The target is a LysR family transcriptional regulator from Gammaproteobacteria: MNLTIRQFRAFLAVADLRSFTAASKYLCITQGAVSGLINEMESQMEVSLFDRTSRVVKLSPDGEKFLPAAMRVVEEFQRAENYARDLKEIKKSLVRVVGAPQPIDRKSV

The starting nanobody, numbered sequentially along its chain: QVQLQESGGGLVQAGGSLRLSCAASGNISSIGRTGWYRQAPGKEREFVAAIYSDGDTYYADSVKGRFTISRDNAKNTVYLQMNSLKPEDTAVYYCASLLYPYWGQGTQVTVSS

Every structure and outcome described here is computed, and nothing about binding has been measured.

The first candidate, R33H in CDR1, comes out far behind the starting design in the prediction. The arginine lies against target D16 and hydrogen-bonds to it through the backbone, whereas with histidine the nanobody has no reliable placement. Histidine offers the same backbone, so the long, charged side chain probably matters.

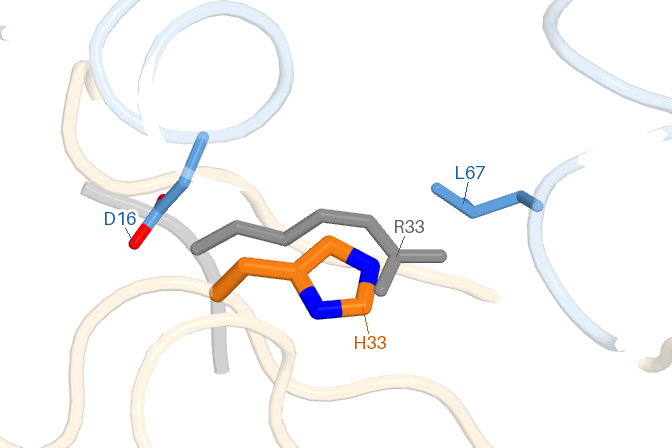
R33H near target D16 and L67, with the old side chain in gray, the new one in orange and target residues in blue. Only one of the repeated predictions is pictured each time, with dashes for its possible hydrogen bonds; the description keeps to bonds found in a majority of the models.

L98W, in CDR3, also falls far behind. The leucine nestles among target L12, A15, D16, L67 and M71, and its backbone hydrogen-bonds to D16. No convincing complex emerges with tryptophan, which suggests that the indole is too large for this mostly hydrophobic site.

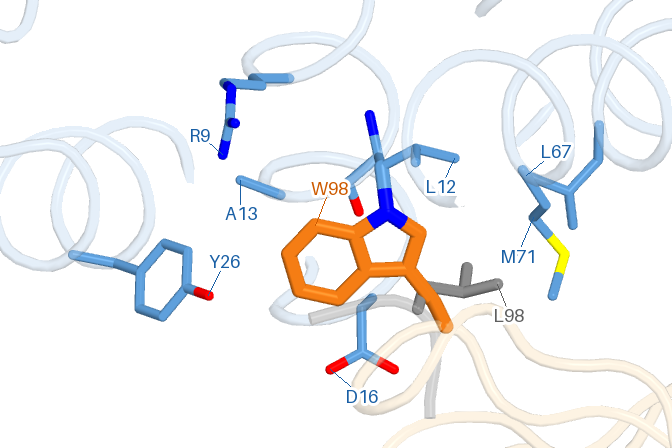
L98W among target L12, D16, L67 and M71.

Y52D/Y100H changes CDR2 and CDR3 together and lands far behind the start. Binder Y52 rests against target R18, while Y100 has no consistent partner, and the variant cannot be placed with confidence. Losing the ring at 52 is the likelier cause, although the substitutions are not separated.

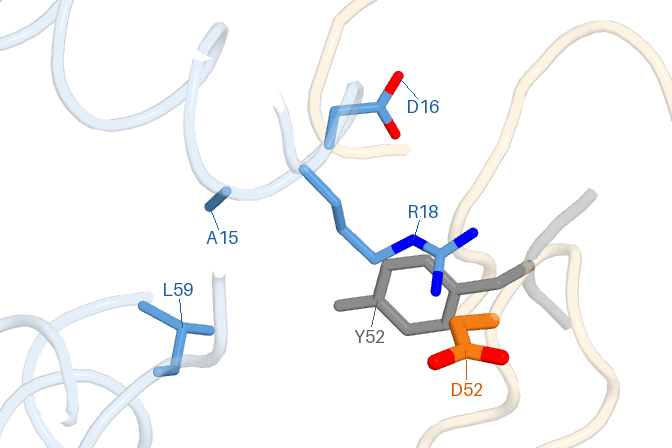
Y52D beside target A15, D16, R18 and L59.

G32N, in CDR1, comes out ahead in the prediction and becomes the current lead. Glycine bonds to target D16 through its own backbone, while asparagine hydrogen-bonds to the backbone of D16, plausibly anchoring the loop with its amide. Framework Y37 and F47 also gain contact with target P68 and E64, respectively. The candidate advances despite bringing binder R45 near the like-charged target R72, and despite losing the hydrogen bonds from Y58 to target R18 and Y102 to target Q78, along with the contact of L98 with target L12.

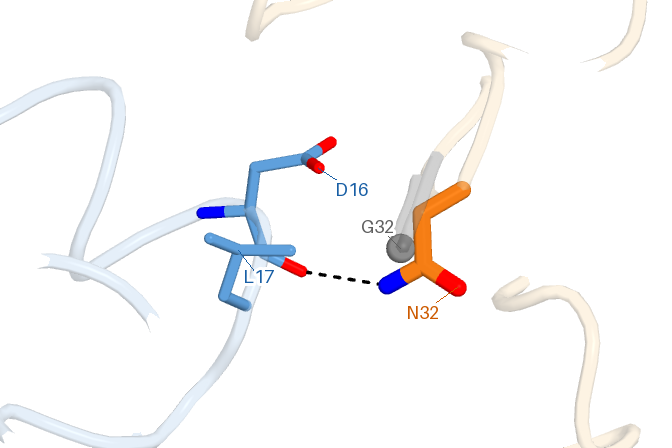
G32N next to target D16 and L17.

Adding Y102H in CDR3 moves the design ahead again, and the substitution is kept. Tyrosine only grazes target E75, but histidine hydrogen-bonds to it, perhaps because the shorter ring puts a donor where the carboxylate can use it. Neighbouring W103 gains a backbone hydrogen bond to E75 and leans on target R72. Binder Y37 settles against target M71 as A96 loses that contact, and R45 is no longer close to R72.

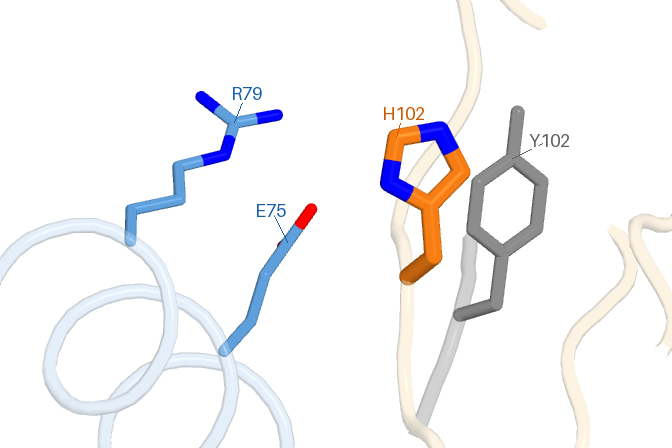
Y102H with target E75 and R79.

With Y52P, the prediction drops far behind the current lead. There the tyrosine hydrogen-bonds to the backbone of target A15 and covers D16 and R18. Proline has neither the hydroxyl nor the aromatic face for this, and the variant finds no dependable orientation on the target.

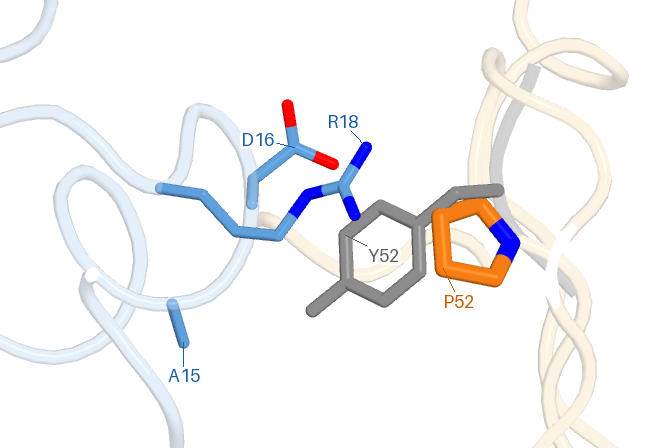
Y52P, laid onto the earlier design's pose, near target A15, D16 and R18.

S97W, in CDR3, comes out behind. Serine and tryptophan alike only brush target M71, so the added bulk buys no new packing, and the contacts do not explain the decline.

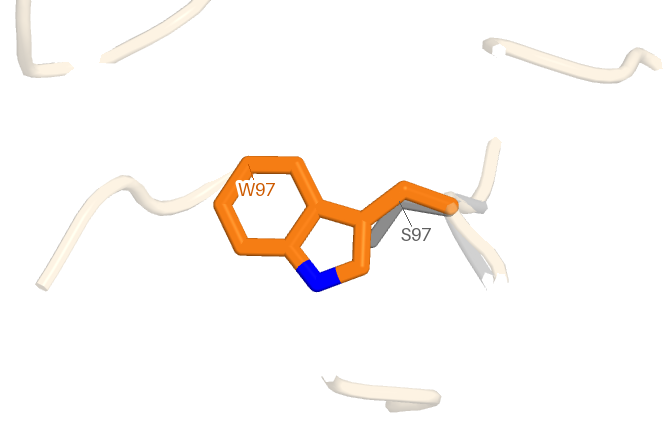
S97W, with no target residue close enough to be drawn.

The pair D54Y/L99F trails the current lead. In CDR2, the salt bridge from D54 to target R18 gives way to a glancing contact. In CDR3, leucine touches target A13, D16 and Y26, while phenylalanine keeps only Y26. Binder Y58 regains its hydrogen bond to R18, and R45 meets target P68 but again approaches R72. Either substitution could be responsible on this evidence.

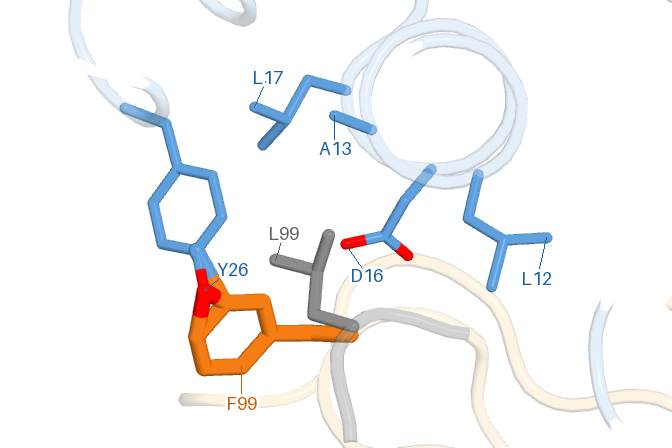
L99F among target A13, D16, L17 and Y26.

P101H, also in CDR3, finishes behind in the prediction. Histidine sits on target M71 and V74 as proline does, but binder H102 loses its hydrogen bond to target E75, and W103 comes away from P68 and R72. A new salt bridge from framework E44 to target R72 does not compensate. The rigid proline may hold the following residues in position.

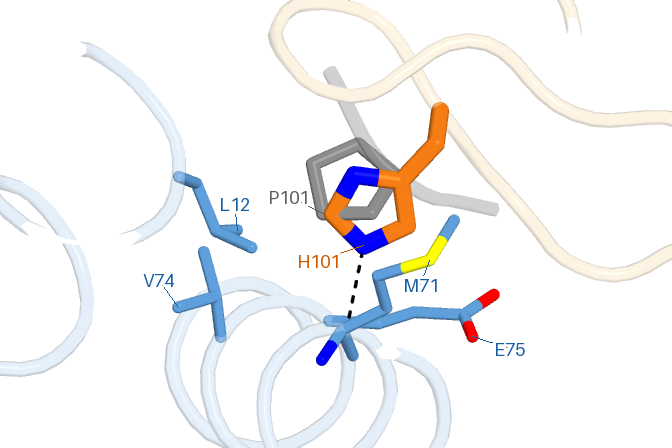
P101H against target L12, M71, V74 and E75.

P101I likewise comes out behind. Isoleucine keeps the proline's contacts with target M71 and V74 and adds E75, yet binder H102 and W103 suffer the same losses as with histidine. That such different side chains do the same damage supports a role for proline in shaping the loop.

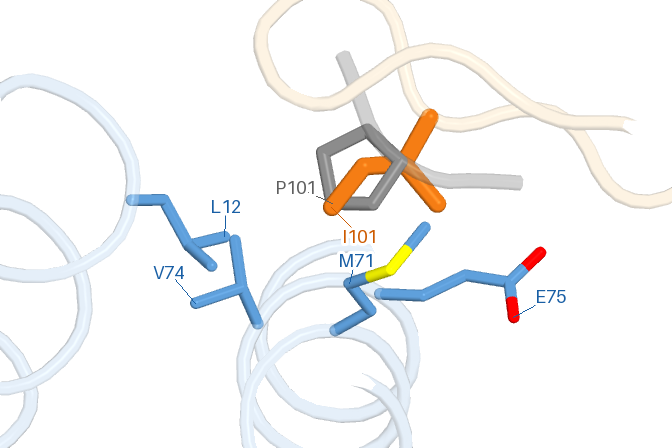
P101I against target L12, M71, V74 and E75.

The prediction puts Y52G far behind the current lead. Glycine removes the side chain that spans target A15, D16 and R18, and the complex is no longer well defined. Aspartate, proline and glycine all lack the phenol ring, which is the simplest explanation for their shared result.

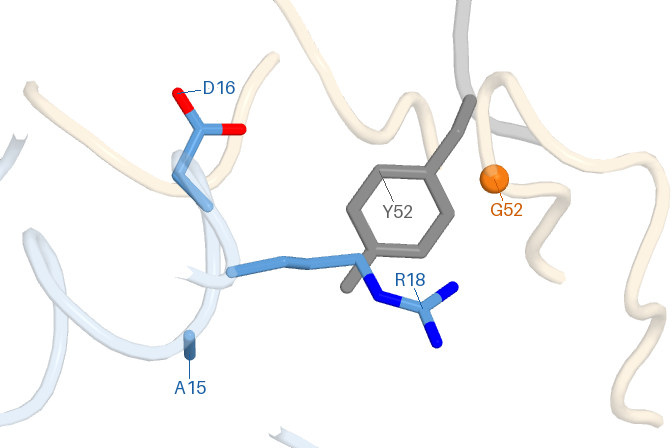
Y52G near target A15, D16 and R18.

T57P/H102Y falls behind. Position 57, in CDR2, makes no lasting target contact as either residue. Restoring tyrosine at 102 removes the hydrogen bond to target E75, and the Y37 and W103 contacts that arrived with histidine go too. This mirrors the earlier gain and points to 102, though a cost from the proline cannot be excluded.

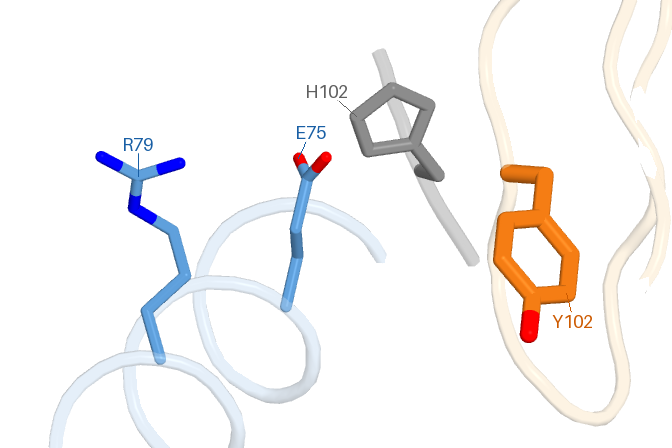
H102Y with target E75 and R79.

On its own, D54Y comes out behind the current lead. The salt bridge to target R18 disappears, and tyrosine finds no stable partner. Binder R45 and Y58 change contacts just as in D54Y/L99F, so this substitution suffices for those shifts. The carboxylate facing the arginine appears worth keeping.

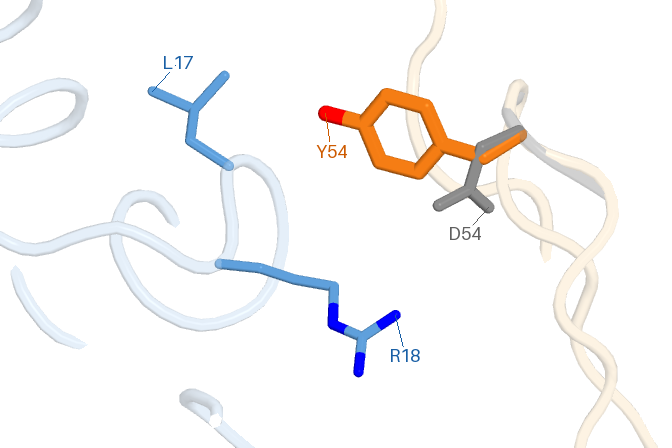
D54Y beside target L17 and R18.

R33F/Y100V ends up far behind in the prediction. Phenylalanine preserves the backbone hydrogen bond to target D16 but cannot make the salt bridge that R33 forms with target E64 in the current lead. Valine gives up only a faint contact with target Y26. Taken with R33H, this suggests that the arginine is the main loss, without isolating it.

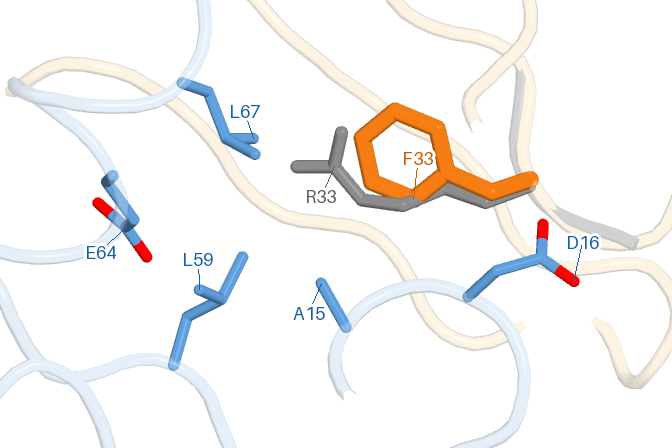
R33F among target A15, D16, E64 and L67.

N32L leaves the design far behind. Leucine gains contact with target L17, and binder R45 with P68, but the hydrogen bond to the D16 backbone is gone. Since leucine and asparagine are similar in size, the polar amide is probably what suits this spot.

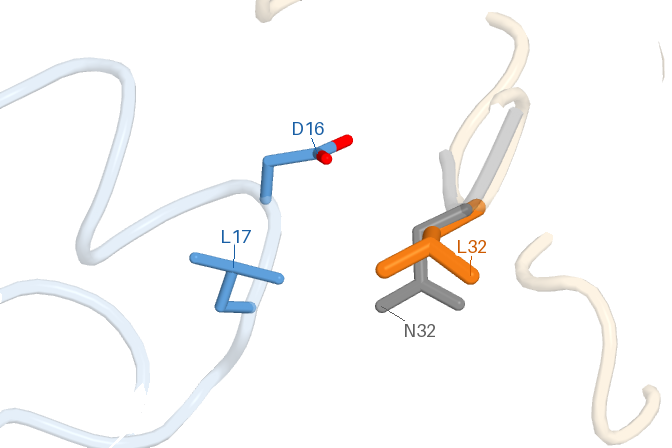
N32L next to target D16 and L17.

D56W, in CDR2, comes out behind. The aspartate forms a salt bridge with target R18, which tryptophan hardly reaches. New contacts from binder R45 to target P68 and from Y58 to target E64 do not make up the difference.

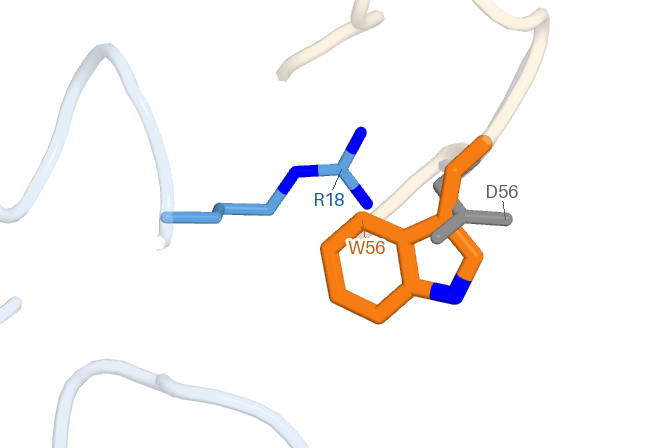
D56W beside target R18.

D56Q runs about level with the current lead and is not adopted. Glutamine also trades the salt bridge for a marginal contact with target R18, and binder R45 again meets target P68. This bridge therefore looks dispensable, and the trouble with tryptophan more likely lies in its bulk or hydrophobicity.

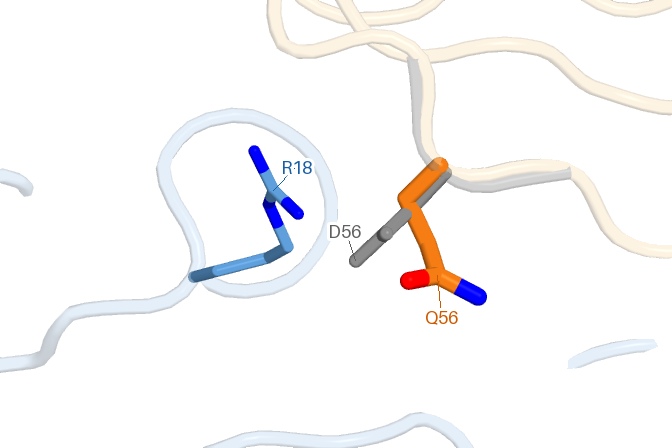
D56Q beside target R18.

L99Y leaves the prediction essentially unchanged, so the current lead stands. Tyrosine stays against target Y26 but gives up the leucine's contacts with A13 and D16. Those seem to contribute little, which fits D54Y being the liability in D54Y/L99F.

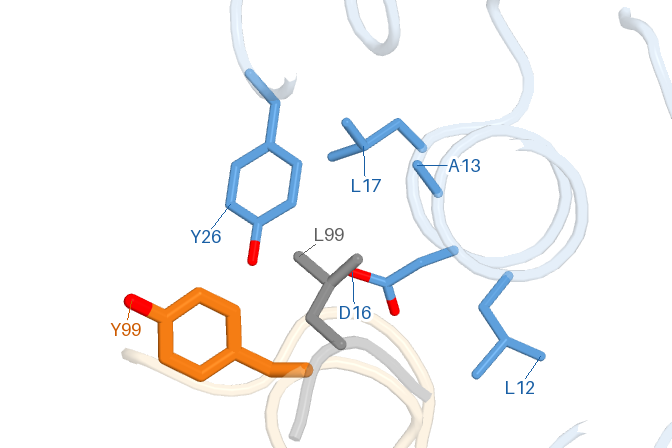
L99Y among target A13, D16, L17 and Y26.

L98V/L99K comes out ahead in the prediction and becomes the current lead. Valine keeps the contacts with target D16 and L67, gives up A15 and M71, and picks up L12. Lysine only skims target D16 and Y26, where leucine lay against both and A13, and binder Y37 loses target M71. The smaller valine may fit more easily, and lysine may like the nearby negative charge of D16, although no salt bridge appears. The contacts do not clearly explain the gain, and neither substitution can be credited alone.

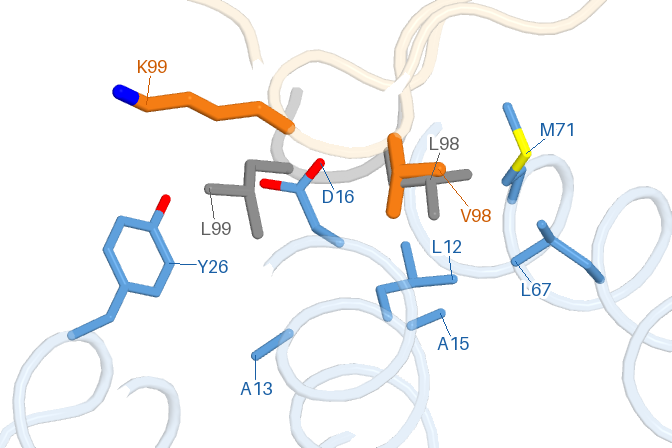
L98V/L99K among target L12, D16, Y26, L67 and M71.

The best design overall is thus G32N/L98V/L99K/Y102H, which comes out far ahead of the start and has a confidently predicted interface: QVQLQESGGGLVQAGGSLRLSCAASGNISSINRTGWYRQAPGKEREFVAAIYSDGDTYYADSVKGRFTISRDNAKNTVYLQMNSLKPEDTAVYYCASVKYPHWGQGTQVTVSS

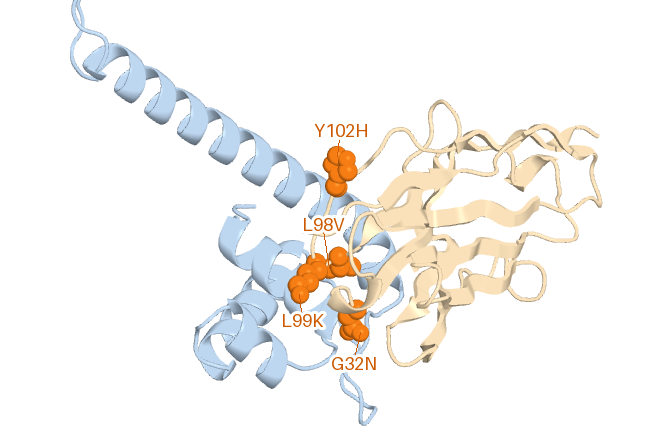
The whole final complex, with the target in pale blue, the binder in pale orange and the side chains that differ from the start as orange spheres.

Against this target, the predictions favor a binder that surrounds target A15, D16 and R18 with specific polar partners. That means asparagine at 32 for the D16 backbone, tyrosine at 52 to bond to the A15 backbone and cover D16 and R18, and aspartate at 54 to pair with R18. Arginine at 33 adds a salt bridge to target E64, while position 56 accepts either aspartate or glutamine.

Along the target's helices, they favor a modest aliphatic residue at 98 against L12 and L67, proline at 101 over M71 and V74, and histidine at 102 to bond to E75. Framework Y37, F47 and W103 supply aromatic packing nearby, though they are never varied. Position 99 is more permissive, with lysine favored in the company of V98. The predictions argue against tryptophan at 56, 97 or 98, against replacing Y52 or P101, and against trading the polar groups at 32, 33 or 54 for hydrophobic or aromatic ones.